Biochemist: The target is a cupin domain protein from Actinomycetes, annotated as an (S)-ureidoglycine aminohydrolase: MSDRLLSPDVLAHDLAPLTTLGDAEVGLWGMEPGVDHDTEADEVFVVLAGRGTVEFEDGEVVDLAPGVAVRLRAGERTTWTVTERLRKVYVAR

The starting binder is a nanobody, numbered sequentially rather than by an antibody scheme: EVQLVESGGGLVQPGGSLRLSCAASGRTDGTKVMGWFRQAPGKGRELVASIQTSGGSTYYPDSVEGRFTISRDNAKRMVYLQMNSLRAEDTAVYYCAAILSYRFLLRVDYWGQGTQVTVSS

In silico complex, binder last:
């Protein structure tokens, strides 16, 4: 794979680092249907496929579907509920 | 806190096989990804295999794809790396890694002490 081409098909994988950009990691991540909890890093992601929600400690709930972009901030505690296999591209530091 | 102890390294001829083991202990319930990294002399650590603890999805870079296989045994709290068709360029210290956030494949939270793999005739 050339240095410019990071992936010929980002939807072929659930989990892969693509590159680094300064101190940020750009990668692909996915989650099977289910519920999980996380403490977030400083991140932006865009949903490529799937459906679900992410709920924040303050009670805000964001619906996840292809094309949705979300900003996560370091230290946020979240609950992820996935109803259709989720795949996303992220930039995180 | 997670403790990781690797074993299984050694000297092997080109084309040979080794199986590395990583025993995990402590508070492992928050671990999202287990991985293997390697470091050749004078180089940085590079990821060679990872596995999500949920669902079992794996990743391998092109340099080892088809030759290395990561697997887990949850009951024994073990992670394995089966290395086949070994080449001289696979010579490195191999480290087991635990990652607590599924958003960072390359930002490791816990490292083992490493086990030496040497491939030479």

Where does it sit?

Structural biologist: Mostly on the target's strands. Its CDR2 lies against target residues Asp14 to Pro17, while CDR3 reaches from the hydrophobic Leu15, Pro17 and Trp29 to the acidic Glu25, Asp38, Glu40 and Glu43. The structures and all effects on binding are computed predictions, not measurements.

Biochemist: What does Q52R do in CDR2?

Structural biologist: It is expected to help, and becomes the working design. The binder's Gln52 touches target Leu15 and Trp29 and hydrogen-bonds to the Gly30 backbone. Arginine gives up Trp29 but adds a salt bridge and a backbone hydrogen bond to target Asp14. That pairing probably outweighs the salt bridge lost between binder Lys32 and target Asp36.

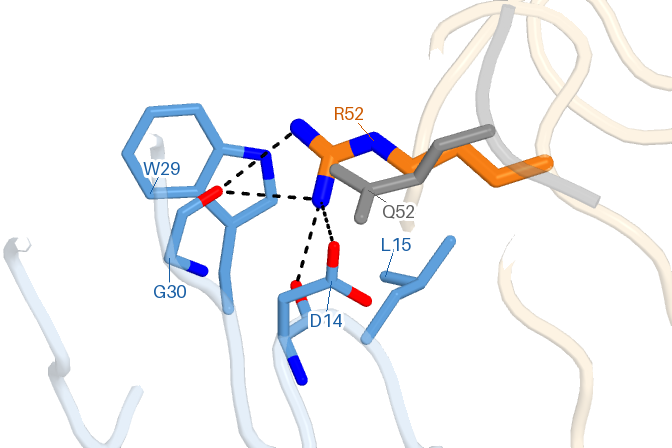
Q52R, with the old side chain in gray, the new one in orange, and target Asp14, Leu15, Trp29 and Gly30 in blue. Dashes in these pictures mark polar contacts in a single prediction; a bond that most other predictions lack is treated as absent in the text.

Biochemist: And R52K/Y102D on top of that?

Structural biologist: A predicted loss. Lysine keeps the salt bridge to target Asp14 but neither backbone hydrogen bond. In CDR3, aspartate still touches target Leu15 and Trp29, but loses the backbone bond to Tyr90 and brings negative charge to an acidic surface. Either edit could be responsible.

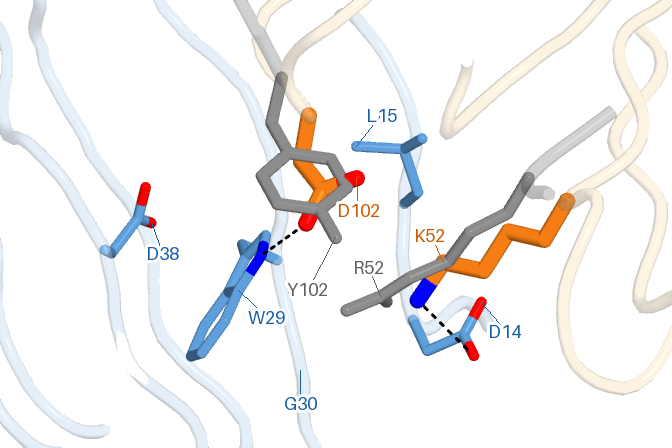
R52K/Y102D beside target Asp14, Leu15, Trp29, Gly30 and Asp38.

Biochemist: What about L106P, further along CDR3?

Structural biologist: That is predicted to be deleterious. The binder's Leu106 rests against target Thr20, Asp23, Ala24 and Glu25, whereas proline makes no lasting contact. Its ring restricts the backbone, which may explain why neighboring Leu105 also loses target Pro17 and Thr19.

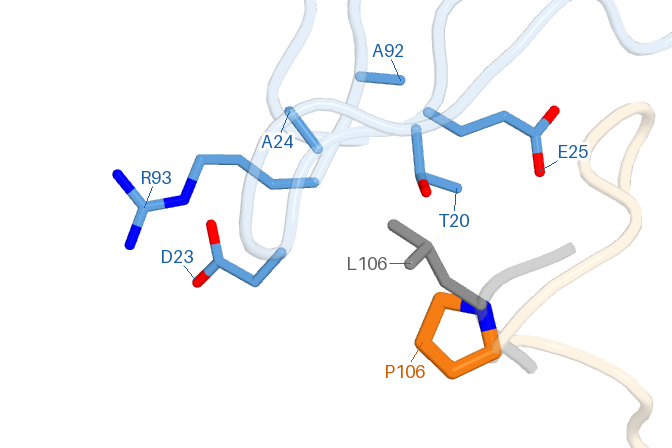
L106P near target Thr20, Asp23, Ala24 and Glu25.

Biochemist: How does Y102L fare?

Structural biologist: It is expected to hurt. The binder's Tyr102 spans target Leu15 and Trp29, with a backbone hydrogen bond to Tyr90. Leucine contacts only Trp29, suggesting that hydrophobicity alone cannot replace the broad ring.

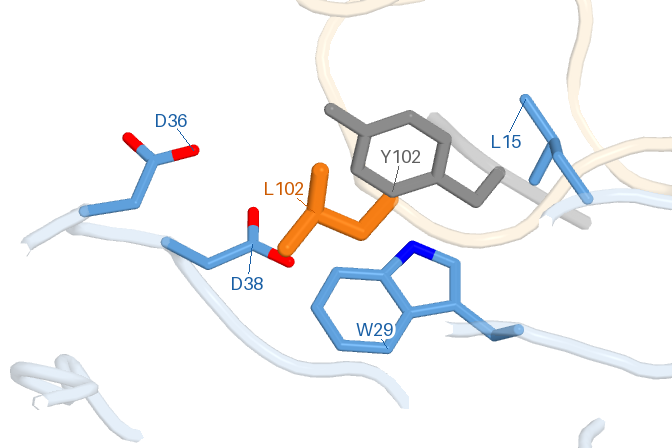
Y102L with target Leu15, Trp29, Asp36 and Asp38.

Biochemist: And the variant Y59N/L105F?

Structural biologist: The pair gives a predicted loss. In CDR2, Tyr59 covers target Ala16 and Pro17, but the smaller asparagine reaches only Ala16. Phenylalanine at 105 retains target Pro17 and Glu25 while losing Thr19 and Thr20. Both positions give up packing, so neither can be singled out.

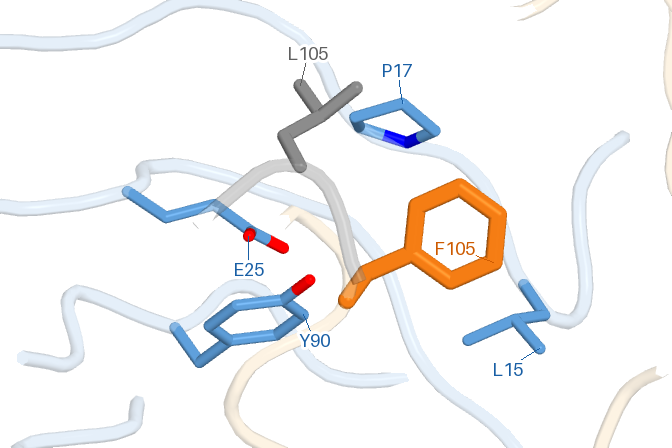
L105F near target Leu15, Pro17, Glu25 and Tyr90, with the old binder laid onto the new pose.

Biochemist: What happens with R52L/R103K?

Structural biologist: A large predicted loss. Leucine at 52 still touches target Leu15, but its side chain cannot form the polar bonds to Asp14 and Gly30. Lysine at 103 keeps the salt bridge to target Glu43 and drops the one to Glu40. This variant alone cannot apportion the cost.

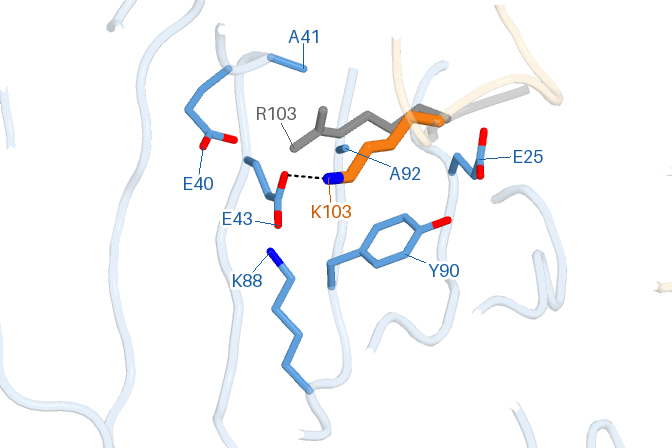
R103K among target Glu25, Glu40, Glu43, Lys88 and Tyr90.

Biochemist: What about R52N/L105H?

Structural biologist: It is expected to hurt badly. The edits replace the arginine paired with target Asp14 and the leucine lying on target Pro17 with more neutral or polar alternatives, respectively. No reliable pose emerges, so there are no new contacts to interpret.

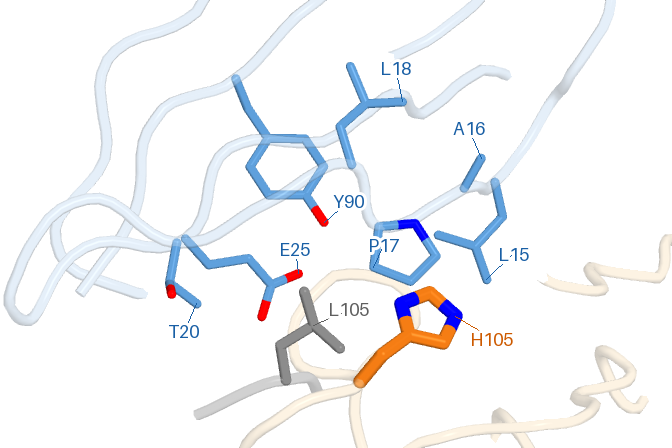
L105H near target Leu15, Pro17, Thr20 and Glu25, with the variant laid onto the earlier design's pose.

Biochemist: And R103K by itself?

Structural biologist: It is predicted to be beneficial, and joins Q52R in the working design. Like arginine, lysine pairs with target Glu43 and lies against Tyr90 and Ala92, though it loses Glu40 and Ala41 and remains near the like-charged Lys88. Elsewhere, binder Tyr102 gains target Asp38 and binder Phe104 gains target Ala16, while other contacts go. These exchanges don't clearly explain the result, but it does point to R52L as the costly half of R52L/R103K.

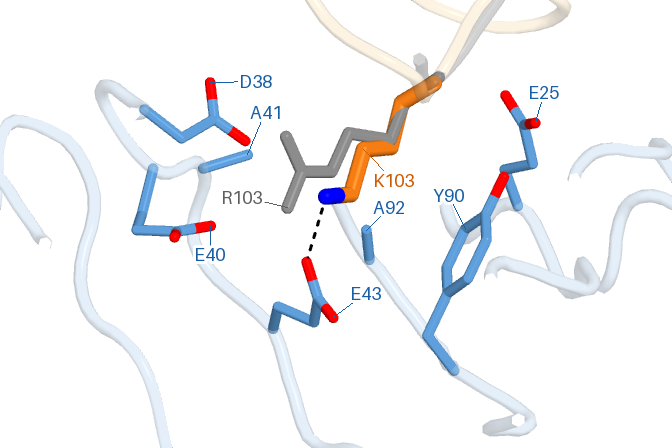
R103K with target Glu40, Ala41, Glu43, Tyr90 and Ala92.

Biochemist: What does Y59R/L105Y do?

Structural biologist: It brings a large predicted loss. In the working design, Tyr59 covers target His13, Ala16 and Pro17, and Leu105 meets Pro17 and Glu25. Added charge or bulk might disturb that packing, but the variant's pose is too uncertain to say.

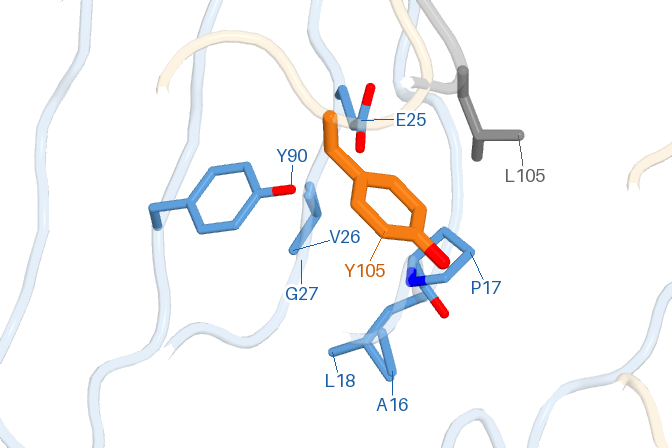
L105Y near target Ala16, Pro17, Glu25 and Tyr90, with the variant laid onto the earlier design's pose.

Biochemist: And L105N?

Structural biologist: That is predicted to be strongly deleterious. Asparagine still touches target Pro17 and Glu25, but the backbone hydrogen bond to Glu25 disappears. Leucine is similar in size, so its nonpolar surface probably matters, perhaps by seating the loop where that bond can form.

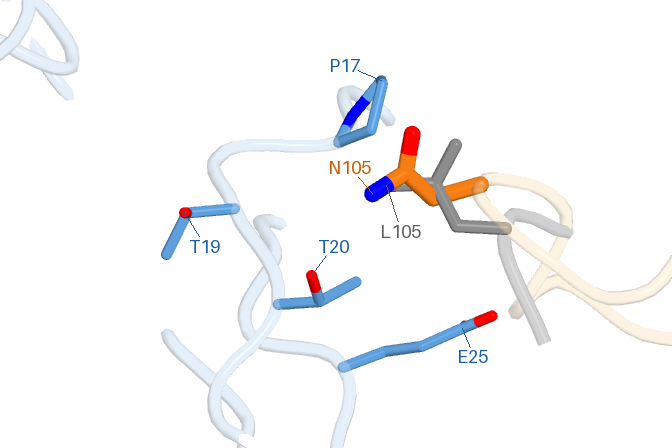
L105N beside target Pro17, Thr19, Thr20 and Glu25.

Biochemist: What about I99N/L100H, at the start of CDR3?

Structural biologist: A predicted gain, and both edits enter the working design. Neither position makes a stable target contact before or after. Elsewhere, binder Arg52, Lys103 and Leu105 pick up target Leu15, Glu25 and Thr19, respectively, while binder Tyr102 and Phe104 shed some contacts. An indirect effect on loop shape is plausible, but neither edit can take individual credit.

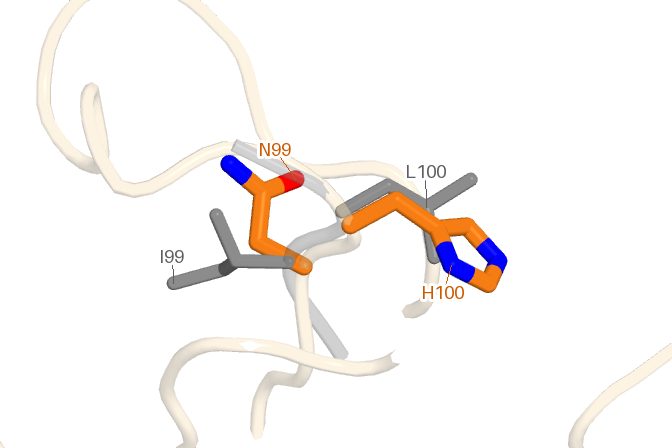
I99N/L100H, with no target residue close enough to be drawn.

Biochemist: How does Y102S compare?

Structural biologist: It is expected to hurt. Serine keeps target Leu15 but loses Trp29, the reverse of leucine at this position. Again, a smaller side chain seems unable to cover the patch as tyrosine does.

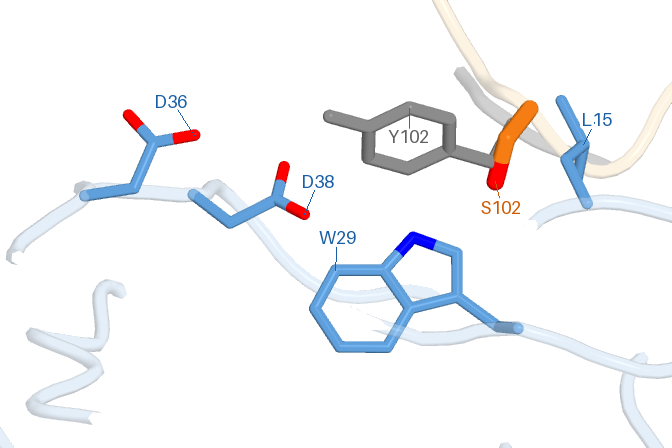
Y102S with target Leu15, Trp29, Asp36 and Asp38.

Biochemist: And L106Y?

Structural biologist: The predicted loss is large. Leu106 now lies against target Glu25, Ala92 and Arg93. Tyrosine preserves the backbone hydrogen bond to Glu25 and the Arg93 contact, but trades packing on Glu25 and Ala92 for Asp23. Binder Lys32 also loses its bond to the target's His37 backbone. The ring may be too bulky to sit where leucine does.

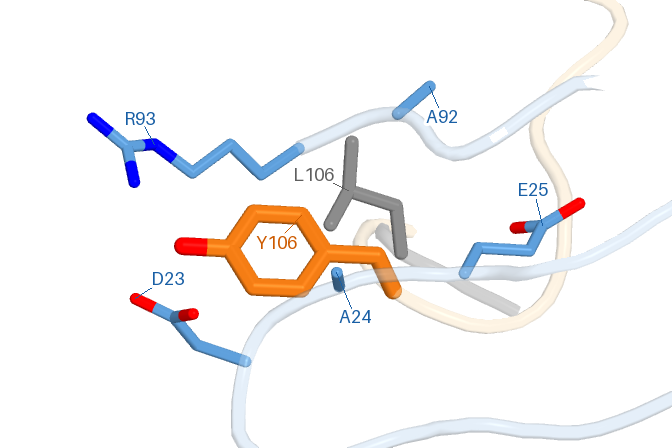
L106Y among target Asp23, Glu25, Ala92 and Arg93.

Biochemist: What does R52K do alone?

Structural biologist: It is predicted to be deleterious. Here lysine keeps the salt bridge to target Asp14, both backbone hydrogen bonds and the Leu15 contact, although binder Lys103 loses target Glu25. The contacts hardly explain the outcome; arginine's flat guanidinium group may offer better bonding geometry.

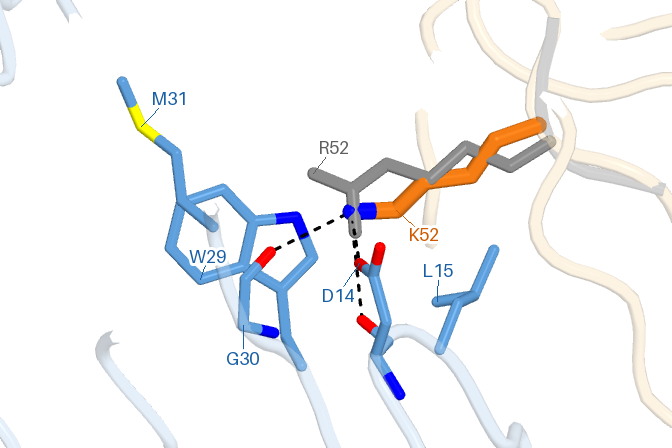
R52K beside target Asp14, Leu15, Trp29 and Gly30.

Biochemist: And K103Y/L106V?

Structural biologist: Together they are expected to hurt. Tyrosine at 103 keeps lysine's packing and adds target Ala41, but the salt bridge to Glu43 becomes a neutral hydrogen bond. The shorter valine at 106 holds target Glu25 and gains Ala24, yet loses Ala92 and Arg93. Lost charge, lost reach or both could account for it.

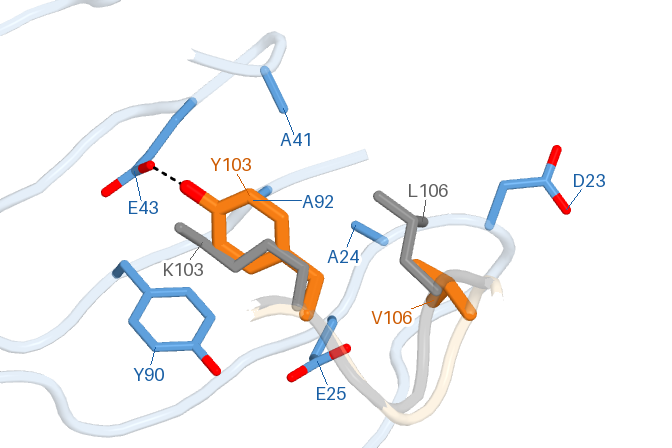
K103Y/L106V with target Ala24, Glu25, Ala41, Glu43, Tyr90 and Ala92.

Biochemist: What happens with R52S?

Structural biologist: It is expected to hurt considerably. Serine only grazes target Leu15 and makes none of arginine's bonds to Asp14 or Gly30. Binder Val33 loses target Leu15 too. Serine apparently lacks both the length and the charge this spot favors.

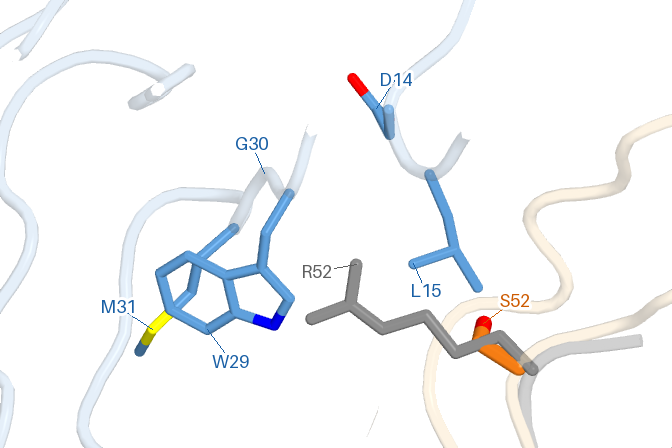
R52S near target Asp14, Leu15, Trp29 and Gly30.

Biochemist: What about Y102K/F104Y?

Structural biologist: A large predicted loss, with a shifted pose. Lysine at 102 forms a salt bridge to target Asp38 and keeps Trp29, but leaves Leu15. Position 104 loses target Pro17 and its backbone hydrogen bond to Glu25, with tyrosine lying against Glu25, Ala41 and Ala92 instead. The edits can't be separated, but the new salt bridge evidently doesn't compensate for the rearrangement.

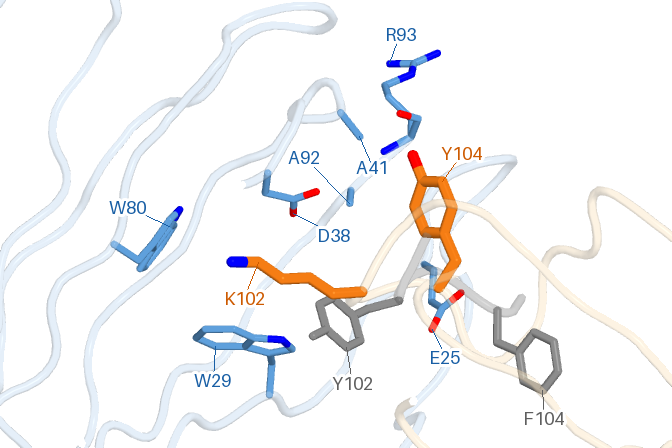
Y102K/F104Y with target Glu25, Trp29, Asp38, Ala41 and Ala92.

Biochemist: And R52Q, restoring the original residue?

Structural biologist: That is predicted to be strongly deleterious. Glutamine retains only target Leu15, without even the Gly30 bond it makes in the starting design. As with serine, losing the hold on Asp14 and Gly30 is the likely cause.

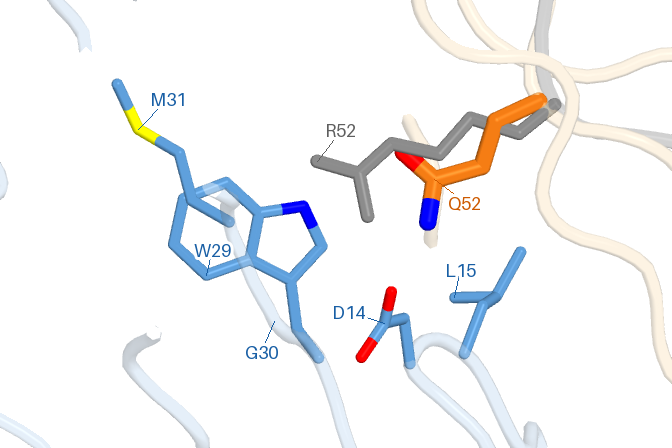
R52Q beside target Asp14, Leu15, Trp29 and Gly30.

Biochemist: What does S57Q do in CDR2?

Structural biologist: It gives a predicted loss. The binder's Ser57 hydrogen-bonds to target Asp14, whereas glutamine merely touches it. The short hydroxyl side chain seems better placed to make that bond.

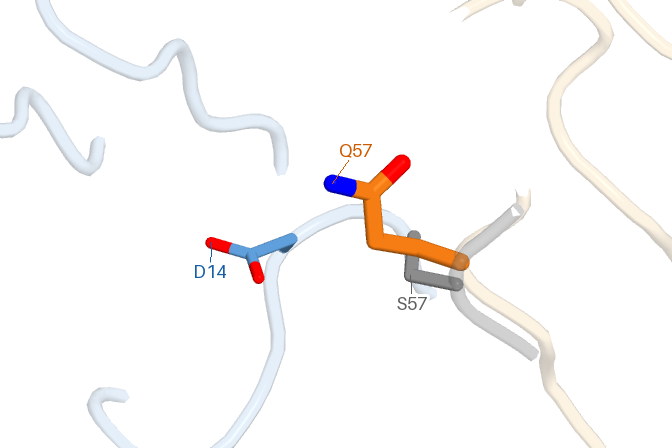
S57Q next to target Asp14.

Biochemist: So which design comes out best?

Structural biologist: The one carrying Q52R/I99N/L100H/R103K, a large predicted gain over the start with a confidently modelled interface: EVQLVESGGGLVQPGGSLRLSCAASGRTDGTKVMGWFRQAPGKGRELVASIRTSGGSTYYPDSVEGRFTISRDNAKRMVYLQMNSLRAEDTAVYYCAANHSYKFLLRVDYWGQGTQVTVSS

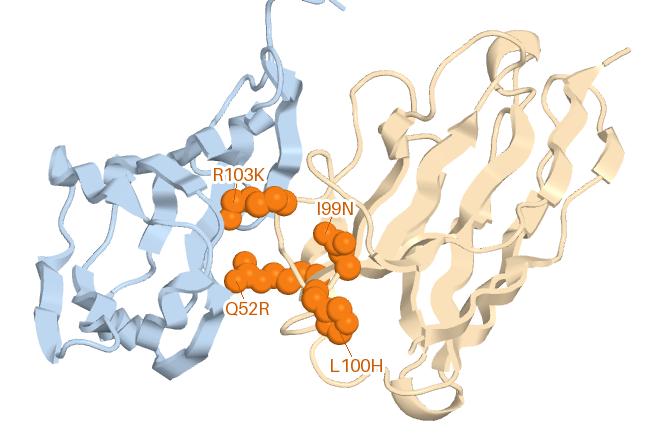
The whole final complex, with the target in pale blue, the binder in pale orange and the side chains that differ from the start as orange spheres.

Biochemist: What does this target want from a binder?

Structural biologist: In CDR2, the predictions favor arginine at 52, bonding to target Asp14 and Gly30, and a short hydrogen-bond donor at 57, also facing Asp14. Tyr59 covers target Ala16 and Pro17, though it is never edited alone.

In CDR3, they favor a broad ring at 102 across target Leu15 and Trp29, and lysine at 103 paired with target Glu43. Binder Phe104, Leu105 and Leu106 each make a backbone hydrogen bond with target Glu25, with the first two resting on Pro17 and the third on Ala92 and Arg93. Leucine fares best among the residues tried at 105 and 106. Asparagine and histidine are favored as a pair at 99 and 100, without direct contact.

The predictions argue against removing the charge at 52, shrinking 102, lengthening 57, making 105 polar, or putting proline or a bulky ring at 106. Even on this acidic surface, positive charge appears useful only where the side chain also fits.